The target is an inhibitor I9 domain-containing protein from Tremellales.

Target sequence: MADKKVIMQFKKSASAEDKARIVDSLKAKGAQIHNDDNINSRIMPFISLTLPVDHYEGLKAECVDGSHSVVENLEEDQEMRIQA

Starting antibody Fv, with its heavy chain (HC) and light chain (LC) each numbered sequentially: VH: DVQLQESGPSLVKPSQTLSLTCSVTGDSVSSGLWSWIRKFPGNRLEYMGYVFPNGNTFYNPSLKSRISITRDTSKNQYYLDLNSVTTEDTATYYCANYLGSYWGQGTLVTVSA VL: DIVLTQSPATLSVTPGNSVSLSCRASQSVFSFFHWYQQKSHESPRLLIKYAKLSVSGIPSRFSGSGSGTDFTLSINSVETEDFGMYFCQQDLGPPGTFGGGTKLEIK

A model of the two together, with the target as the first chain:
């Protein structure tokens, strides 16, 4: 199964509780958190993680809608896309 | 085209182990999350658990002392074992991929003396 | 566990009319939410994923809306093949949980 390494940016308005709920849910579905030092940053809250591709597509769709989303943006980590 | 097929006994006695097989074609049981879901009389669905690509599992806490999900990648099958069944485990059992894009036909398992 | 409450329990409709089915979560599930259909003598099938995303092979008359706690499945111009059970599911938890279902039947 293809996995994607991504940077997940949260909305600045997202509560710490809601961010933790999303992170915990993703871990239960196979996500591996690489860095969460900035999850509560007031300037740009984000985490670095690896996701199964099916869950990446769902999270990306949540970012597009935006209106009730805790996630602001999801970017594939280009430096981790190994070509061989 | 992905297809799933449940197989196993339709009648199990109380206190025994319910054992089911899901045969998968068109995709690999080692790629993605593969699940067991059951439907009780009265249209109540329960997500029982799933197996990860690396072979690890998640089990519904309500079942975790009784449930085991395993797989055989050479046969492209995965399995449900539910221990110590009671009549309350009577249900239609489905195998499915995690999001439910593909479901087996379901197999009714009756637990009765 | 996150409880999903579907309403109405039964919905009678004349083919050609449009309907909406409601599902409410006991706490926010954000967009980790899916709709399934189960016709008589068939297995469930996924209709809408992540609250609003279309699923390949599903007719465009099915659409989803909502996020957080209040979700709606809309069927524009119901066809005779649409009668059956509809279930919502959240997958934010673990465990994922299902609603009790809405039966769509001919009026």
């Amino acid at each position: 199964m293809a996995d994607k390494k991504v940077i997940m940016q949260f909305k600045k308005s997202a509560s710490a509780e809601d961010k933790a709920r999303i992170v915990d849910s993703l871990k239960a579905k196979g996500a591996q958190i690489h860095n969460d030092d900035n999850i509560n940053s007031r300037i740009m809250p984000f985490i670095s993680l690896t996701l199964p591709v099916d869950h990446y597509e769902g999270l990306k769709a949540e970012c597009v809608d935006g209106s009730h989303s805790v996630v602001e943006n999801l970017e594939e980590d280009q430096e981790m896309r190994i070509q061989a | 085209d992905v297809q799933l097929q449940e197989s196993g006994p339709s009648l199990v006695k109380p206190s025994q182990t319910l054992s089911l097989t899901c045969s998968v074609t068109g995709d690999s049981v080692s790629s993605g999350l593969w699940s067991w879901i059951r439907k009780f009389p009265g249209n109540r669905l329960e997500y029982m658990g799933y197996v990860f690509p690396n072979g690890n599992t998640f089990y519904n806490p309500s079942l975790k002392s009784r449930i085991s999900i395993t797989r055989d990648t050479s046969k492209n099958q995965y399995y449900l074992d539910l221990n110590s069944v009671t009549t309350e485990d009577t249900a239609t059992y489905y195998c499915a991929n995690y999001l439910g894009s593909y479901w087996g036909q379901g197999t009714l398992v009756t637990v009765s003396a | 566990d996150i409880v999903l409450t579907q309403s109405p329990a039964t919905l009678s409709v004349t083919p050609g009319n449009s309907v909406s089915l409601s599902c409410r979560a006991s706490q926010s599930v954000f967009s980790f939410f899916h709709w399934y259909q189960q016709k008589s003598h068939e297995s469930p099938r996924l209709l809408i994923k992540y609250a609003k995303l279309s699923v390949s092979g599903i007719p465009s008359r099915f659409s989803g809306s909502g996020s957080g706690t209040d979700f709606t499945l809309s069927i524009n111009s119901v066809e005779t093949e649409d009668f059956g059970m509809y279930f919502c599911q959240q997958d934010l938890g673990p465990p994922g949980t299902f609603g009790g279902g809405t039966k769509l039947e001919i009026k």

All structures and outcomes here are computed rather than measured, so real binding may differ.

## Variant 1

Problem: Could LC Ser54 to Leu cost the binder some of its grip on the target?

Solution: No, the predicted grip stays about the same. Neither side chain makes steady contact with the target from this CDR-L2 position, which probably explains the indifference. The starting design remains the running best.

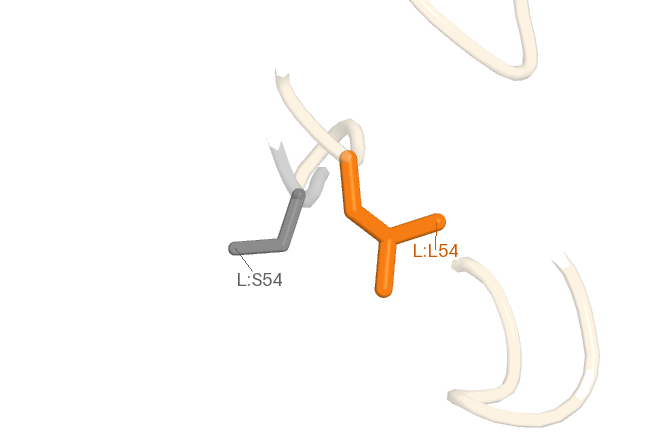
LC Ser54 to Leu, old side chain gray and new orange, with no target residue (blue in other close-ups) near enough to draw. These views use one predicted model apiece and draw its polar contacts as dashes; the text counts only contacts that most of the models share.

## Variant 2

Problem: How does a variant with HC Phe52 to Tyr, LC Phe30 to Leu and LC Tyr50 to Pro compare with the running best in affinity?

Solution: It is predicted to fall far short and is dropped. Originally, HC Phe52 rests on target Lys29 and Gly30, LC Phe30 on target Asp18, Ile22 and Val70, and LC Tyr50 on target Gly58. The variant cannot be placed reliably on the target, so contacts cannot show which mutation hurts.

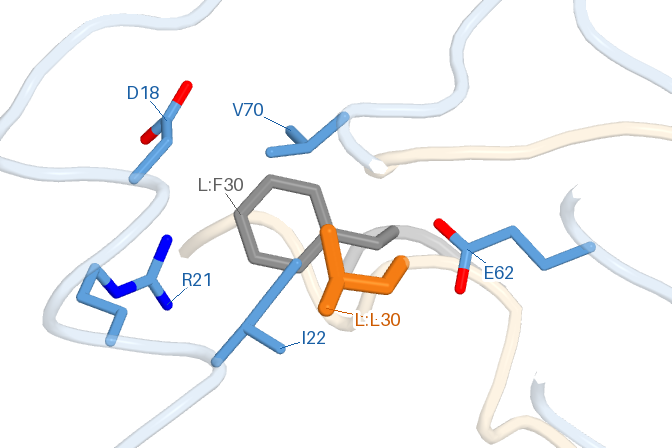
LC Phe30 to Leu, overlaid on the earlier design's pose, with target Asp18, Ile22 and Val70.

## Variant 3

Problem: How do HC Gly32 to Thr, LC Phe32 to Met and LC Tyr50 to Leu alter recognition of the target?

Solution: Predicted recognition worsens, so none is kept. LC Met32 reaches target Ile22 but gives up the ring's contacts with target Leu26 and Leu59. LC Leu50 still meets target Gly58, and HC position 32 only grazes target Met1 either way. Losing aromatic cover over the target's helices is a plausible cause.

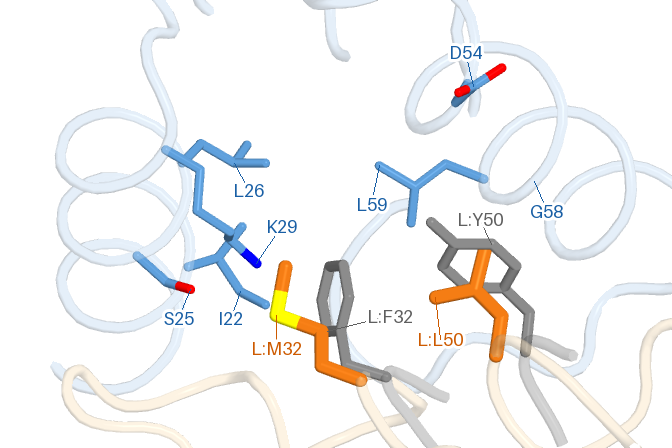
LC Phe32 to Met and LC Tyr50 to Leu, with target Ile22, Leu26, Gly58 and Leu59.

## Variant 4

Problem: What do LC Phe30 to Val, LC Phe32 to Tyr and LC Lys49 to Asp do to affinity?

Solution: They lower predicted affinity sharply and are discarded. Both phenylalanines lie against hydrophobic target residues, while the framework's LC Lys49 has no stable partner. Shrinking one ring position and making the other more polar may spoil that fit, but there is no trustworthy model of the complex to check.

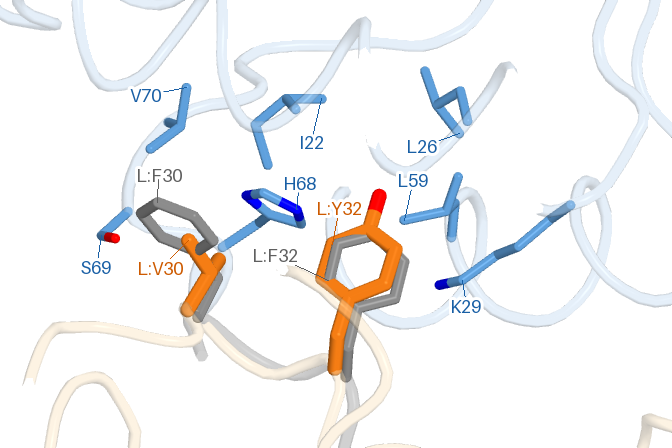
LC Phe30 to Val and LC Phe32 to Tyr, with target Ile22, Leu26, Leu59 and Val70.

## Variant 5

Problem: Could LC Ser28 to Leu, LC Ser31 to Ala and LC Ala51 to Val loosen the binder's grip?

Solution: No, the modelled grip tightens, and this becomes the running best. LC Val51 reaches target Glu62, which the smaller alanine does not steadily do. LC Ala31 keeps its contact there, and LC Leu28 keeps a backbone hydrogen bond to target Arg21.

Nearby, LC Lys52 gains a salt bridge to target Glu62 and LC Phe30 a backbone hydrogen bond to target His68, though some packing elsewhere goes. A closer fit around the glutamate may be responsible, but no mutation can be credited alone.

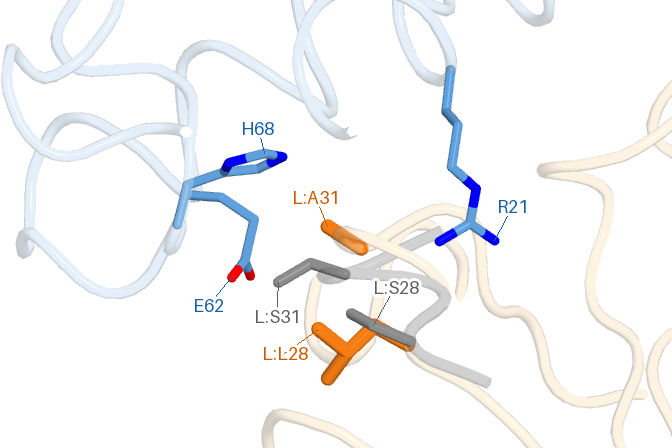
LC Ser31 to Ala and LC Ser28 to Leu, with target Arg21, Glu62 and His68.

## Variant 6

Problem: How does the HC Phe52 to Leu variant compare with the running best in affinity?

Solution: It is predicted to do better and is carried forward. The CDR-H2 ring presses on target Ala28 and Gly30, whereas leucine only brushes them and target Lys27. Meanwhile, HC Phe58 gains contact with target Ala28, and LC Pro94 packs against target Lys29 as LC Asp91 ceases to. Less bulk at this helix end may let neighbours settle closer.

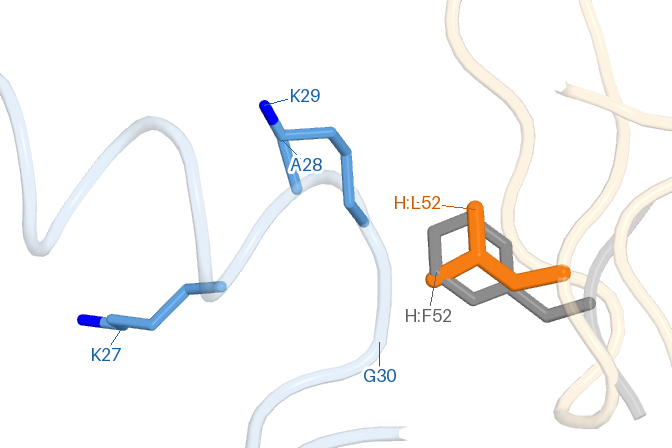
HC Phe52 to Leu, with target Lys27, Ala28, Lys29 and Gly30.

## Variant 7

Problem: How do HC Leu33 to Asn and LC Gly93 to Asp change the way the binder recognises the target?

Solution: Computed recognition improves, giving a new running best. Where HC Leu33 leans on target Lys29, asparagine hydrogen-bonds to that residue's backbone. LC Asp93 forms a salt bridge with target Arg21, where glycine has no lasting contact. Both supply a suitable polar partner, so either or both may help.

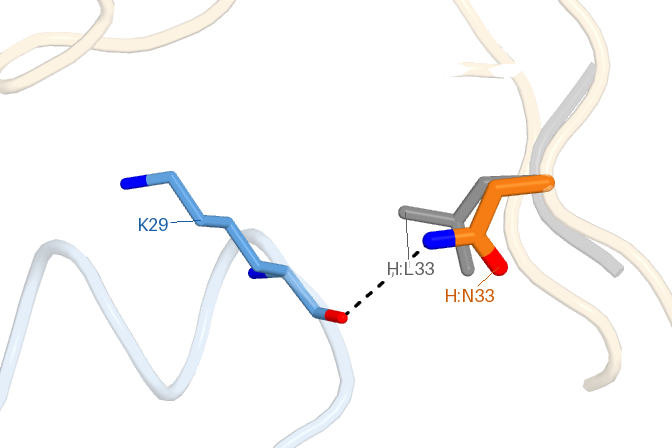
HC Leu33 to Asn, with target Lys29.

## Variant 8

Problem: What happens to affinity with HC Leu99 to Met, LC Phe32 to Leu and LC Lys49 to His?

Solution: Predicted affinity falls, and the running best stands. HC Met99 keeps target His55 and adds target Asp54. However, LC Leu32 makes only glancing contacts, where the ring covers target Ile22, Ser25, Leu26 and Lys29. The mostly neutral LC His49 loses the salt bridges that lysine by now makes with target Asp54 and Glu57. These LC losses are the likelier causes.

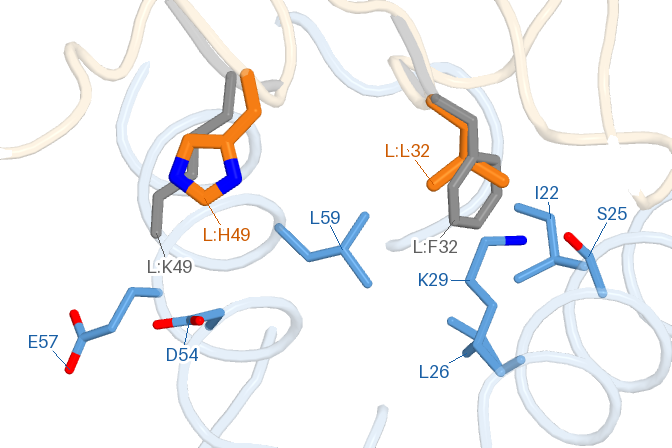
LC Phe32 to Leu and LC Lys49 to His, with target Ile22, Leu26, Lys29, Asp54 and Glu57.

## Variant 9

Problem: Could HC Phe58 to Val and LC Leu92 to Ile weaken the binder's hold?

Solution: No, the expected hold is much as before, and neither is adopted. LC Ile92 preserves the packing against target Arg21 and the backbone hydrogen bond to target Ser25. HC Val58 only skims target Ala28, suggesting that the ring's fuller contact is dispensable.

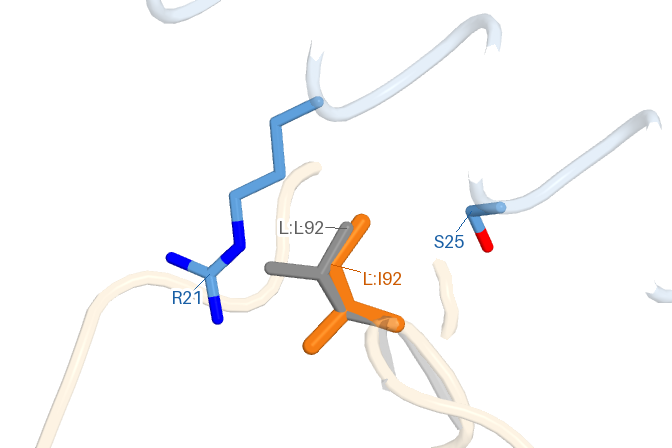
LC Leu92 to Ile, with target Arg21 and Ser25.

## Variant 10

Problem: In affinity, how does a variant with HC Tyr50 to Phe and LC Leu53 to Tyr measure up to the running best?

Solution: The prediction is a close match, so the running best stays. Without its hydroxyl, HC Phe50 loses a hydrogen bond to the backbone of target Ala28. The larger LC Tyr53 keeps target Glu57 and adds target Gly58. Loss and gain may cancel, or both may be minor.

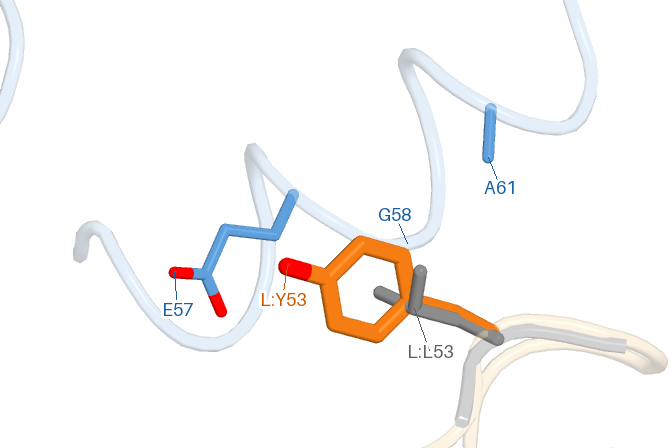
LC Leu53 to Tyr, with target Glu57, Gly58 and Ala61.

## Variant 11

Problem: How does HC Leu99 to Lys alter recognition?

Solution: Modelled recognition worsens, and leucine stays. This CDR-H3 position trades packing against target His55 for a salt bridge with target Asp54. HC Tyr98 also loses target His55, and LC Lys49 its bridge to target Glu57. The new charge pair apparently fails to repay those losses.

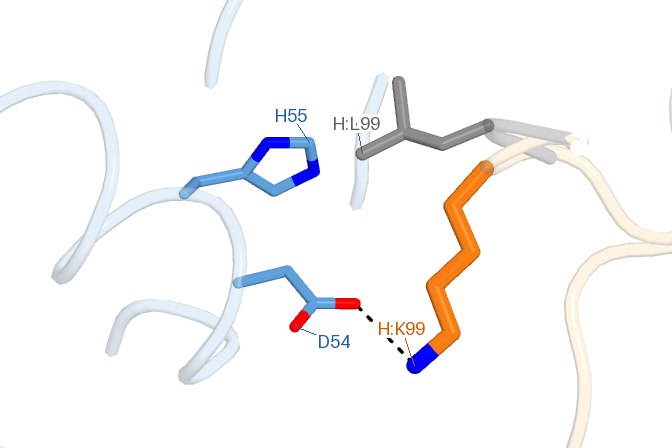
HC Leu99 to Lys, with target Asp54 and His55.

## Variant 12

Problem: What does HC Leu99 to Val do to affinity?

Solution: It lowers computed affinity and is set aside. Valine misses target His55 and scarcely reaches target Asp54, and the same HC Tyr98 and LC Lys49 contacts disappear. Together with the lysine result, this suggests that the position needs to reach the histidine, and that hydrophobicity alone is insufficient.

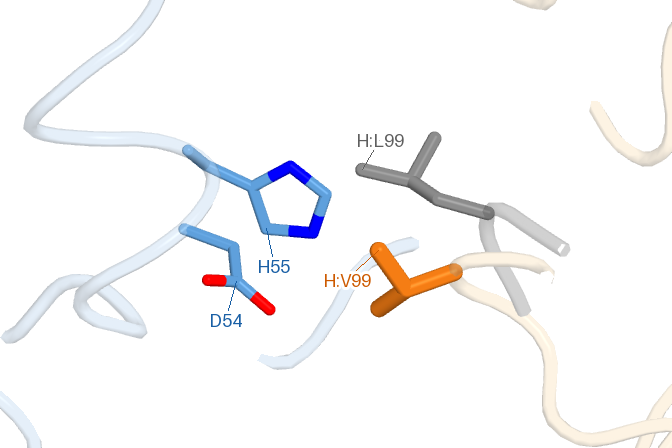
HC Leu99 to Val, with target Asp54 and His55.

## Variant 13

Problem: Could LC Tyr50 to Thr and LC Asp91 to Gln cost the binder some grip?

Solution: Yes, the predicted grip loosens greatly, and both are rejected. LC Tyr50 hydrogen-bonds to target His55 and lies across it and target Gly58 and Leu59, while threonine retains only the glycine. Neutral LC Gln91 makes backbone hydrogen bonds but loses the salt bridge to target Lys29. Either loss could matter.

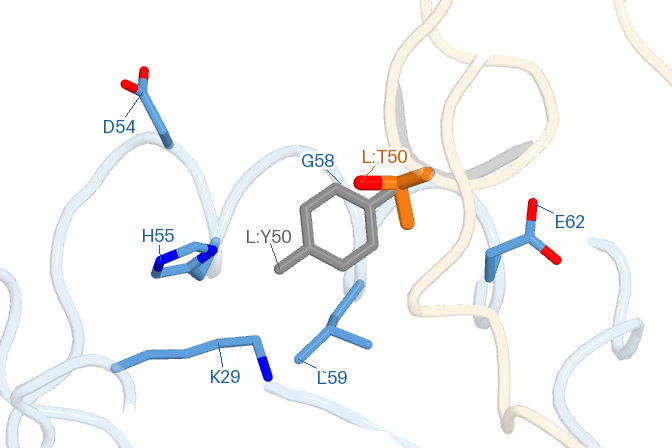
LC Tyr50 to Thr, with target His55, Gly58 and Leu59.

## Variant 14

Problem: How does affinity with HC Leu52 to Lys, LC Val51 to Lys and LC Lys52 to Tyr compare with that of the running best?

Solution: It falls far short in the prediction, so nothing is kept. HC Lys52 loses leucine's packing against target Lys29 and Gly30. LC Lys51 replaces packing with a salt bridge to target Glu62, while LC Tyr52 exchanges bridges to target Glu62 and Asp65 for hydrogen bonds and contact with target Ala61. The original lysine may be better placed to serve both acids, though its effect is not isolated.

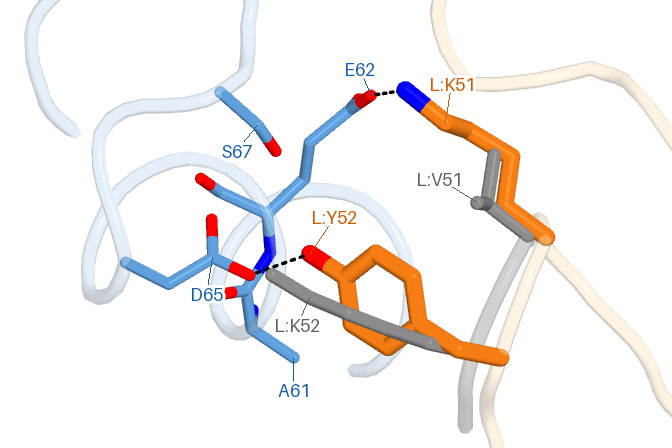
LC Lys52 to Tyr and LC Val51 to Lys, with target Ala61, Glu62 and Asp65.

## Variant 15

Problem: How does HC Asn33 to Trp affect recognition of the target?

Solution: Predicted recognition worsens, and asparagine is retained. Tryptophan spreads over target Met1, Lys29, Gly30 and Pro52 but forfeits the hydrogen bond to the lysine's backbone. HC Tyr98, LC Phe32 and LC Lys49 also lose contacts. A small polar group seems to suit this spot better than bulk.

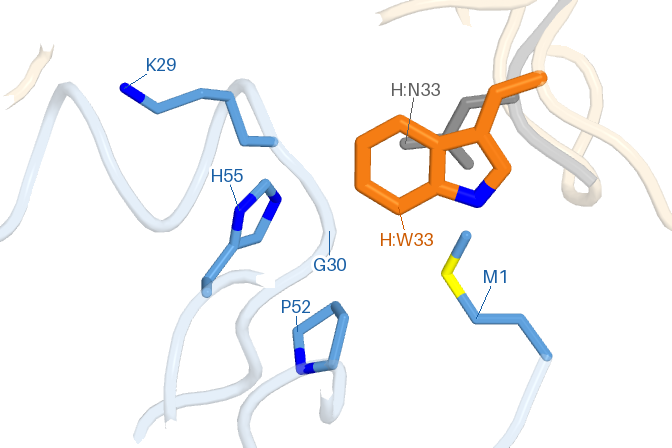
HC Asn33 to Trp, with target Met1, Lys29, Gly30 and Pro52.

## What the target wants

The overall best is variant 7, predicted to bind far better than the start. It carries HC Leu33 to Asn, HC Phe52 to Leu, LC Ser28 to Leu, LC Ser31 to Ala, LC Ala51 to Val and LC Gly93 to Asp.

Final sequence: VH: DVQLQESGPSLVKPSQTLSLTCSVTGDSVSSGNWSWIRKFPGNRLEYMGYVLPNGNTFYNPSLKSRISITRDTSKNQYYLDLNSVTTEDTATYYCANYLGSYWGQGTLVTVSA VL: DIVLTQSPATLSVTPGNSVSLSCRASQLVFAFFHWYQQKSHESPRLLIKYVKLSVSGIPSRFSGSGSGTDFTLSINSVETEDFGMYFCQQDLDPPGTFGGGTKLEIK

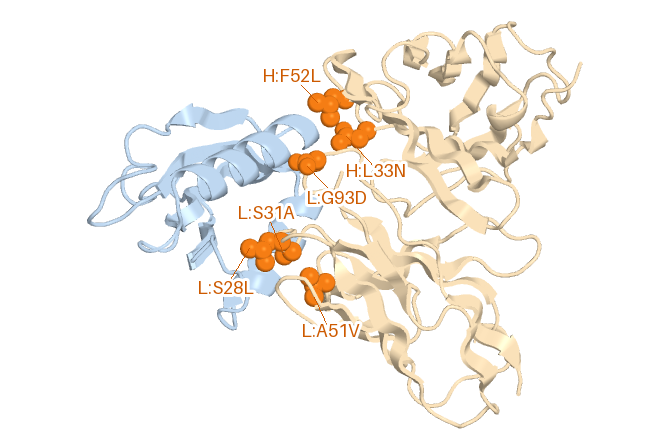
The final complex, target pale blue and binder pale orange, with side chains that differ from the start as orange spheres.

The predictions favor aromatic rings against the target's helices: LC Phe30 and LC Phe32 around target Ile22, and LC Tyr50 over target His55, Gly58 and Leu59. They also favor complementary charges, with LC Asp91 and LC Asp93 facing target Lys29 and Arg21, LC Lys49 facing target Asp54 and Glu57, and LC Lys52 facing target Glu62 and Asp65 beside a compact LC Val51. These preferences are inferred from combined mutations.

Single mutations give firmer support for leucine at HC 52, leucine at HC 99 and asparagine at HC 33. The predictions argue against shrinking the LC rings, removing those charge pairs, shortening or charging HC Leu99, and crowding target Lys29 and Gly30 with large rings at HC 33 or HC 52.